The binder covers a largely helical surface on an Fe2+/Zn2+ uptake regulation protein from Actinomycetota. Methionine, valine, leucine and tyrosine side chains give this surface a hydrophobic patch, accompanied by charged aspartates and arginines. All structures and effects on binding described here come from computational prediction, not from experiment.

Target sequence: MAAERRCGALKVATVIGKMRGRGFKTTPQRVAVLEALAADQHQSFDEIHARCPQVGMVTVYRTLDLLGEIGALRRLDLGDGPRYELAEDHHHHLLCESCGSISEFERCPIDESILEEMDFEVASHSLEIYGRCKLCR

Starting design, a 67-residue minibinder: PLRLADDLYLERDPEDGRYYLVLRRGGRTVREEASPMMVDAIRANANNPNFVQRLRAYMRDQMERQQ

Here is the predicted structure of the unmutated complex.
């Protein structure tokens, strides 16, 4: 397979739940920004704001900061400025059984097409792989 | 403080350490907390007239809503 689909990107409903769980109000303005953010990947601020022009500029920035605080925002620094997208709600760990070291990897090894065939909508996952690190093998 | 226009500033409040966007116009003052991402955007675009004009317009709208 040449490329894997990124799995586990946060959904709007999950983010709303995270906001409420942290004590944040889910105002119509915040929801509008969240929906604008969710509409595409690697968006500039201007692209996000164009999707919710009724929301004031400062309020959009404040909402993006809130989303970052709750772990729902991924910021990418491209050569032409920052880009934004919903974060992934998954972690992949490699655990060394010899020395106890823990490392993470970002690329998801799970083929989501298998789960789609089972009529299952994936919200998130966590993967722990046990073995020996390069120093212990 | 960072001066963005004759009537528009980014200031740090020494008592709480937070940043505030301040518009002073016609004897009136409106003040709004600038989030960390907003501070970064202001610093990156302080000499961009289009960015400053959009920010100024936002702050004027906030001032008019306080009437």
């Amino acid at each position: 397979m040449a490329a894997e689909r990124r799995c586990g990107a946060l959904k709007v409903a999950t983010v709303i739940g995270k906001m409420r769980g942290r004590g944040f109000k889910t105002t119509p303005q915040r929801v509008a920004v969240l929906e604008a953010l969710a509409a595409d990947q690697h968006q500039s601020f201007d692209e996000i704001h164009a999707r919710c022009p009724q929301v004031g500029m400062v309020t959009v920035y404040r909402t993006l900061d809130l989303l970052g605080e709750i772990g729902a925002l991924r910021r990418l620094d491209l050569g032409d400025g920052p880009r934004y997208e919903l974060a992934e709600d998954h972690h992949h760990h490699l655990l060394c059984e010899s020395c106890g070291s823990i490392s993470e990897f970002e690329r998801c090894p799970i083929d989501e097409s298998i789960l789609e065939e089972m009529d299952f909508e994936v919200a998130s996952h966590s993967l722990e792989i046990y073995g020996r690190c390069k120093l212990c093998r | 403080p960072l001066r963005l226009a004759d009537d528009l500033y980014l200031e740090r409040d020494p008592e709480d350490g937070r940043y505030y966007l301040v518009l002073r116009r016609g004897g009136r003052t409106v003040r709004e907390e600038a989030s960390p991402m907003m501070v970064d955007a202001i610093r990156a675009n302080a000499n961009n007239p289009n960015f400053v004009q959009r920010l100024r317009a936002y702050m004027r709208d906030q001032m008019e809503r306080q009437q």

The binder meets this surface with its fourth strand, the following loop and two helices. Each new design makes one or two replacements in the best design so far and is compared with it.

## Design 1: Pro36→Lys + Asp40→Glu

In the binder's first helix, Pro36 only grazes target Asp65, while Asp40 forms a salt bridge with target Arg75. The pair of replacements is predicted to be tolerated, with binding about unchanged, and the starting design is retained. Lys36 makes just as little contact, and Glu40 preserves the salt bridge. A positive charge near Asp65 does not by itself create a new ion pair.

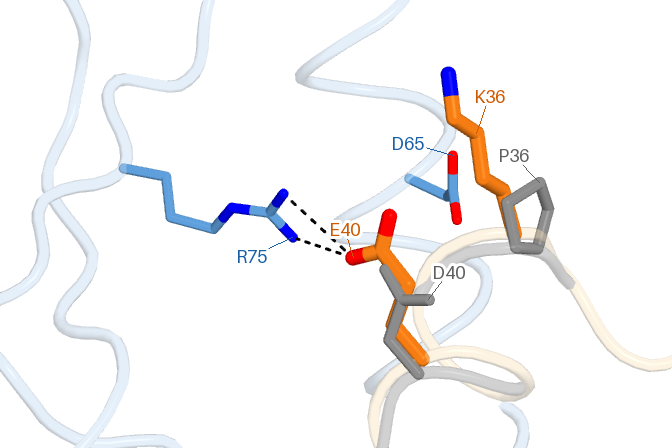
Pro36→Lys + Asp40→Glu beside target Asp65 and Arg75, with old side chains in gray, new ones in orange and target residues in blue. Throughout, dashed lines are the polar contacts of just the one model drawn; only those that persist from model to model count as bonds in the text.

## Design 2: Thr29→Val + Phe51→Tyr

Thr29, on the binder's fourth strand, has no consistent contact with the target, whereas Phe51, in the second helix, rests against target Met57. Computed binding goes down, and both replacements are dropped. The binder can no longer be placed reliably, and this design alone cannot show which change is responsible.

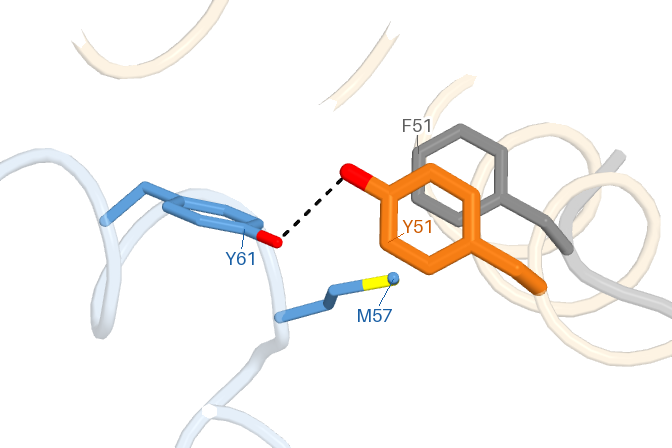
Phe51→Tyr with target Met57 and Tyr61.

## Design 3: Leu55→Arg

Leu55, a turn further along the binder's second helix, also lies against target Met57. Arginine here is predicted to be severely damaging. No dependable bound arrangement emerges, probably because a long, charged side chain is costly to bury against methionine.

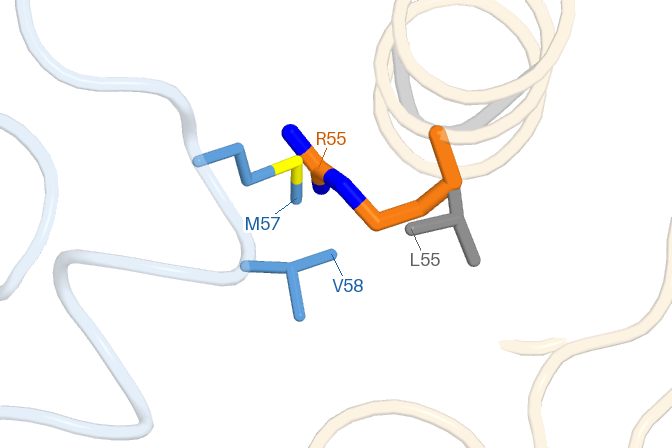
Leu55→Arg laid onto the earlier design's pose, with target Met57 and Val58.

## Design 4: Met38→Phe

From the binder's first helix, Met38 nestles against target Val58 and Tyr61. The design with phenylalanine is predicted to bind far worse, and its position on the target is uncertain. Both side chains are hydrophobic, so shape is the likely difficulty: flexible methionine can follow a contour that a rigid ring may not fit.

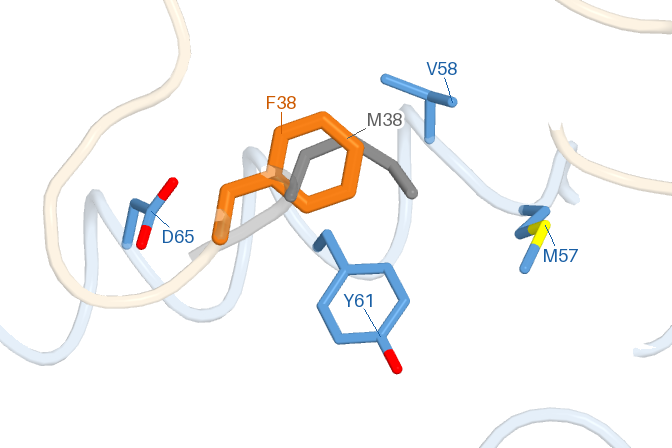
Met38→Phe among target Met57, Val58, Tyr61 and Asp65.

## Design 5: Phe51→Tyr

This replacement, now made alone, adds a hydroxyl to the binder ring that touches target Met57. It is predicted to weaken binding, and leaves no trustworthy contacts to inspect. Tyrosine is therefore enough to account for the direction of Design 2, perhaps because its hydroxyl sheds water without finding a hydrogen-bond partner.

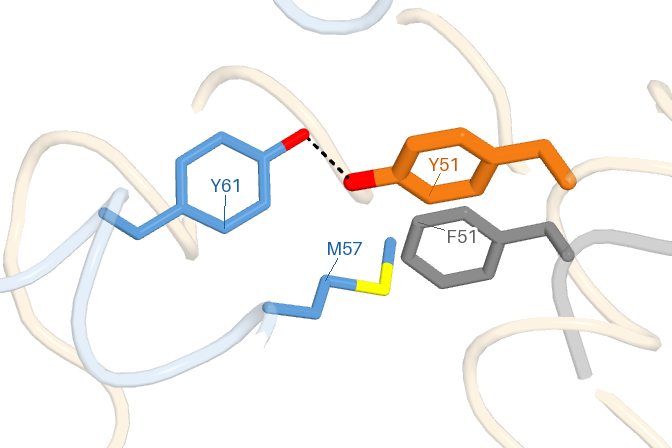
Phe51→Tyr next to target Met57 and Tyr61.

## Design 6: Glu33→Asp + Phe51→Lys

Binder Glu33, on the fourth strand, has a backbone hydrogen bond with target Arg62, and binder Phe51 covers target Met57. Computed binding goes down sharply, with no well-defined complex. Exchanging a hydrophobic ring for a charge is a plausible cause, although the shorter acid at position 33 may also contribute.

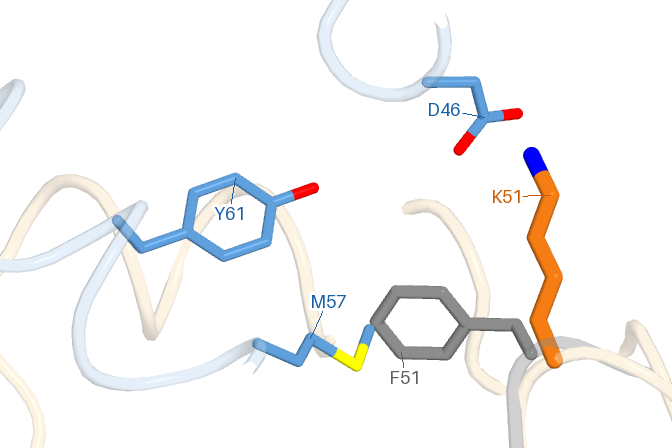
Phe51→Lys superimposed on the earlier design's pose, with target Asp46, Met57 and Tyr61.

## Design 7: Arg54→Ile

Arg54 reaches from the binder's second helix to form a salt bridge with target Asp46. Isoleucine is predicted to weaken binding greatly. The binder's placement becomes unreliable, which suggests that this position needs the charge or reach of arginine, both absent from a short, branched hydrocarbon.

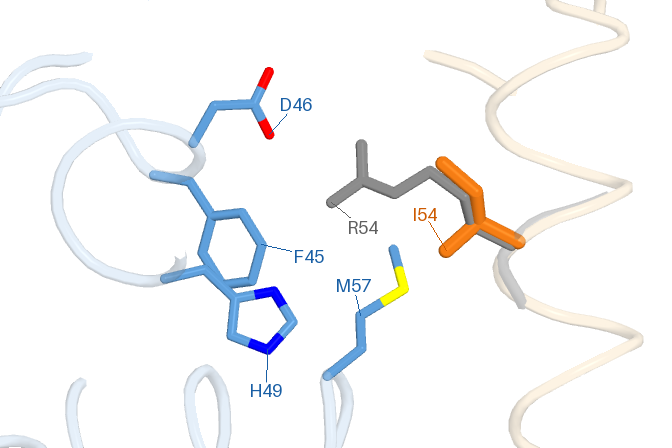
Arg54→Ile laid onto the earlier design's pose, with target Phe45, Asp46, His49 and Met57.

## Design 8: Ser35→Tyr

In the loop before the binder's first helix, Ser35 touches target Asp65 and hydrogen-bonds to it. Computed binding goes up, making this the best design so far. Tyr35 gives up the hydrogen bond but lies against both Arg62 and Asp65 of the target, and binder Arg54 gains contact with target Met57. The broader coverage may outweigh the loss of a small polar interaction.

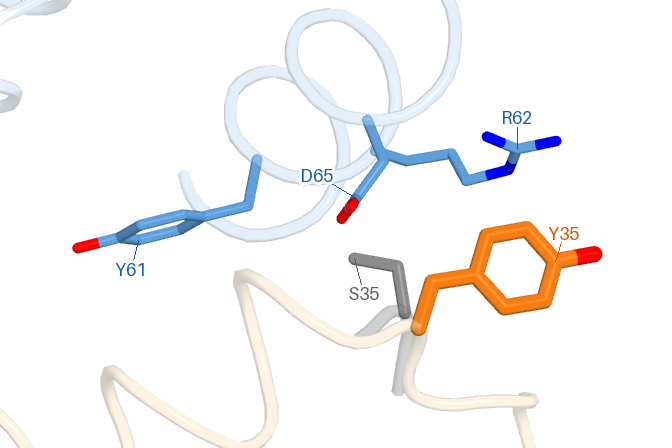
Ser35→Tyr with target Tyr61, Arg62 and Asp65.

## Design 9: Phe51→Tyr

With Tyr35 now in the binder, tyrosine again replaces the phenylalanine that contacts target Met57. The change is predicted to be strongly damaging, and no convincing binding mode is found. The altered loop apparently does nothing to accommodate a polar group on this ring.

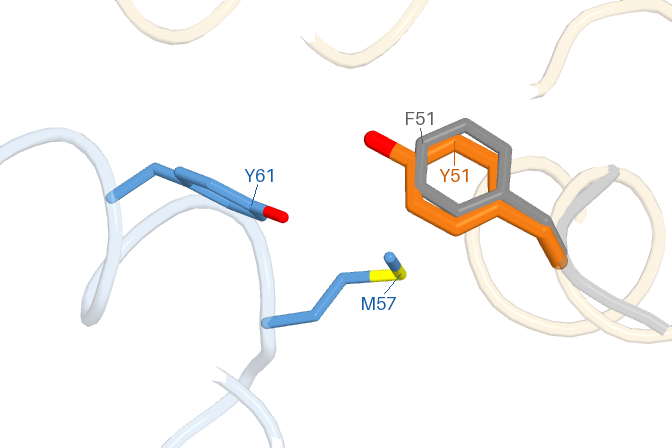
Phe51→Tyr overlaid on the earlier design's pose, with target Met57 and Tyr61.

## Design 10: Asp40→Ser + Arg54→Tyr

Binder Asp40 pairs with target Arg75. Binder Arg54, the partner of target Asp46 in the starting design, here leans on target Met57. Together the replacements are predicted to weaken binding substantially, leaving the complex poorly defined. Each removes a charge that complements the target, so either or both could be responsible.

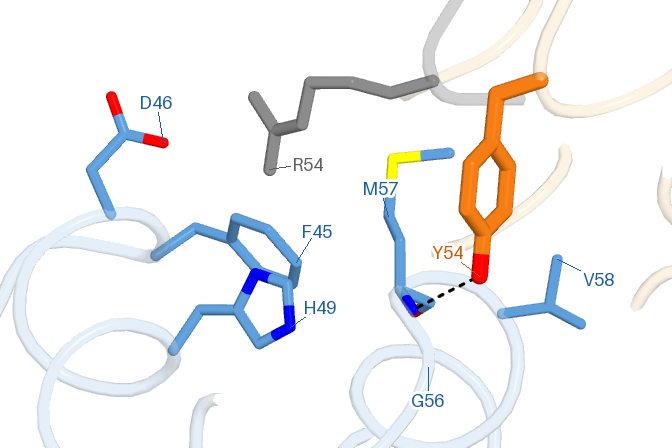
Arg54→Tyr with target Phe45, Asp46, His49, Gly56, Met57 and Val58.

## Design 11: Asp40→Pro

Proline takes the place of the acid that links the binder's first helix to target Arg75. This design is predicted to bind much worse and cannot be positioned with confidence. Proline cannot form the salt bridge, and it lacks the backbone NH used in helical hydrogen bonding, so lost charge and a distorted helix are both possible explanations.

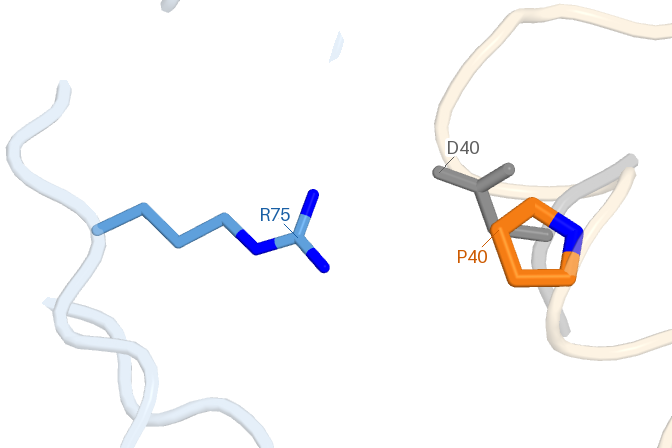
Asp40→Pro beside target Arg75.

## Design 12: Asp40→Glu

The same binder acid, paired with target Arg75, is lengthened by one methylene group. The replacement is predicted to be advantageous and is carried forward with Tyr35. The salt bridge persists, so the contacts do not explain the gain, although extra reach may ease its geometry. Design 1 included this replacement without a predicted benefit, but that binder had Lys36 and lacked Tyr35.

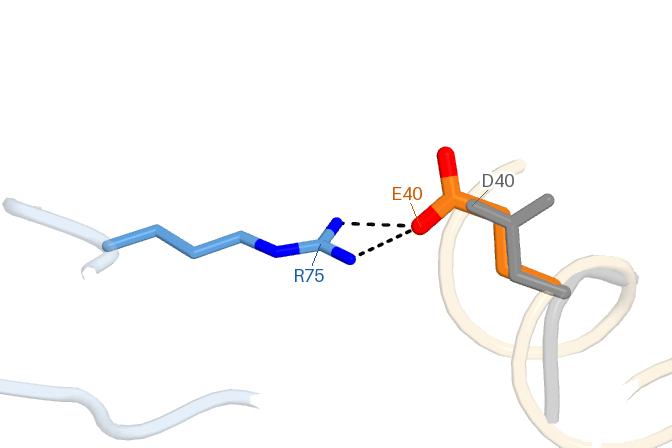
Asp40→Glu beside target Arg75.

## Design 13: Ala41→Gly

The methyl group of Ala41, in the binder's first helix, sits against target Tyr61. When it is removed, computed binding goes down, so alanine stays. Gly41 scarcely reaches Tyr61, and binder Tyr35 loses contact with target Arg62. Binder Glu40 gains packing against target Arg75 and Pro82, and binder Ala44 also meets Pro82, but these additions seem not to offset the lost contacts or glycine's poor helix-forming tendency.

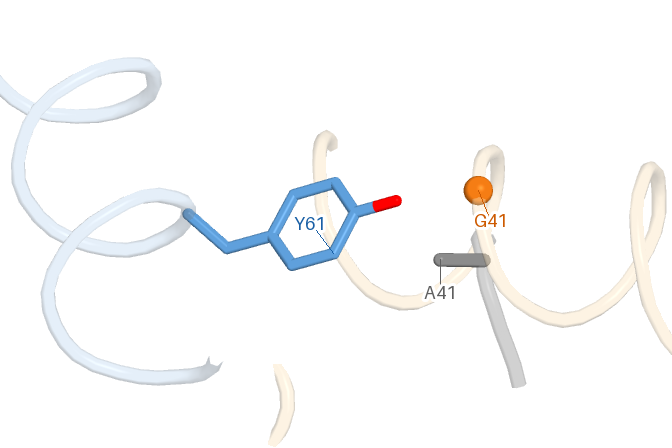
Ala41→Gly next to target Tyr61.

## Design 14: Tyr58→Leu

Binder Tyr58, in the second helix, lies over target Gly56 and Val58, where a loop leads into a helix. Leucine is predicted to be highly damaging. Without a reliable structure of the complex the reason is tentative, but a branched, wholly nonpolar side chain may be a poor match for the backbone groups at this junction.

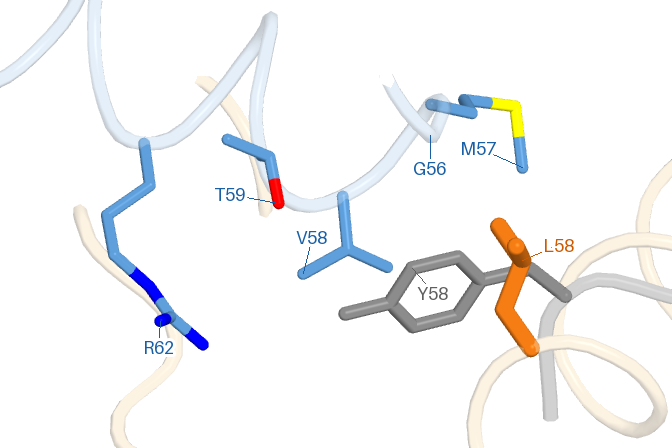
Tyr58→Leu with target Gly56, Met57, Val58, Thr59 and Arg62.

## Design 15: Tyr35→Pro

The binder's loop tyrosine rests on target Arg62 and Asp65. With proline in its place, computed binding goes down steeply. Pro35 nevertheless touches target Val58, Tyr61 and Arg62, while binder Pro36 gains contact with target Asp65 and binder Met38 with target Met57. These contacts do not account for the loss; proline may force an unfavorable shape on the loop.

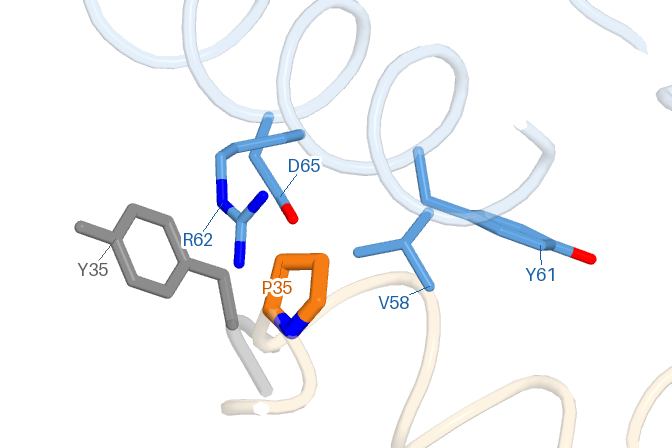
Tyr35→Pro among target Val58, Tyr61, Arg62 and Asp65.

## Design 16: Ala41→Gly + Tyr58→Glu

Binder Ala41 touches target Tyr61, and binder Tyr58 covers target Gly56 and Val58. The combination is predicted to strengthen binding, and both replacements are kept. Glu58 lies against target Gly56 and Met57 and hydrogen-bonds to the Met57 backbone, while Gly41 only brushes Tyr61. Binder Glu32 gains contact with target Val58, and binder Met37 and Glu40 settle against target Arg75. Tyr35 loses its contact with target Arg62, as does Met37 with target Tyr84.

Because Ala41→Gly alone is predicted to weaken binding in the same background, the gain points to Glu58, at least in the company of Gly41. A carboxylate suits the free backbone NH groups at the start of a helix, which leucine cannot satisfy. Whether Glu58 would fare better still with Ala41 is untested.

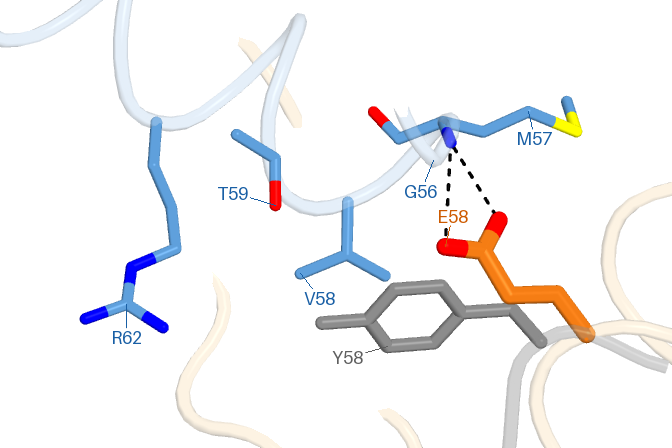
Tyr58→Glu with target Gly56, Met57, Val58, Thr59 and Arg62.

## What the target favors

Design 16 is the best overall and is predicted to bind far better than the starting design. It carries Ser35→Tyr + Asp40→Glu + Ala41→Gly + Tyr58→Glu, and its interface is modelled with confidence.

Final sequence: PLRLADDLYLERDPEDGRYYLVLRRGGRTVREEAYPMMVEGIRANANNPNFVQRLRAEMRDQMERQQ

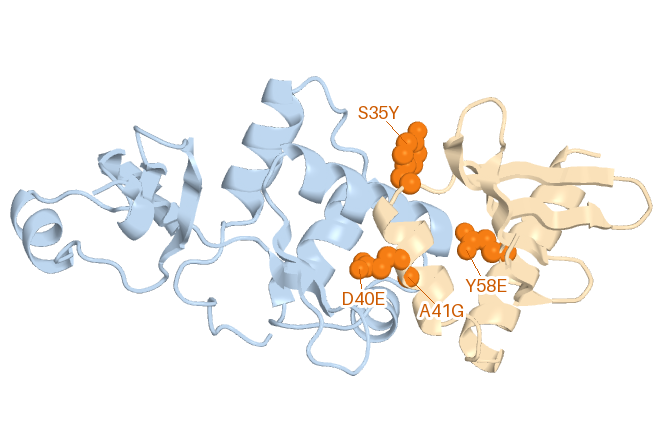
The whole final complex, with the target in pale blue, the binder in pale orange and side chains that differ from the start as orange spheres.

The predictions favor a closely fitted hydrophobic core. Binder Phe51 meets target Phe45, Met57 and Tyr61, binder Leu55 adds to the cover of Met57, and the flexible binder Met38 fits against target Val58 and Tyr61. Binder Met37, never varied, extends this core to target Leu64 and Leu73. In the binder's loop, tyrosine at position 35 is preferred to serine or proline beside target Asp65.

Around the core, the predictions favor long, complementary charged side chains: binder Glu40 for target Arg75, binder Arg54 for target Asp46 and His49, and binder Glu58 for the backbone of target Met57. Binder Glu32 pairs with target Arg62, although its importance is untested. The predictions argue against hydroxyl or charged groups at binder position 51, arginine at 55, phenylalanine at 38, loss of the arginine at 54, leucine at 58 and proline at 35 or 40. Glycine at 41 is present in the best design but is disfavored on its own.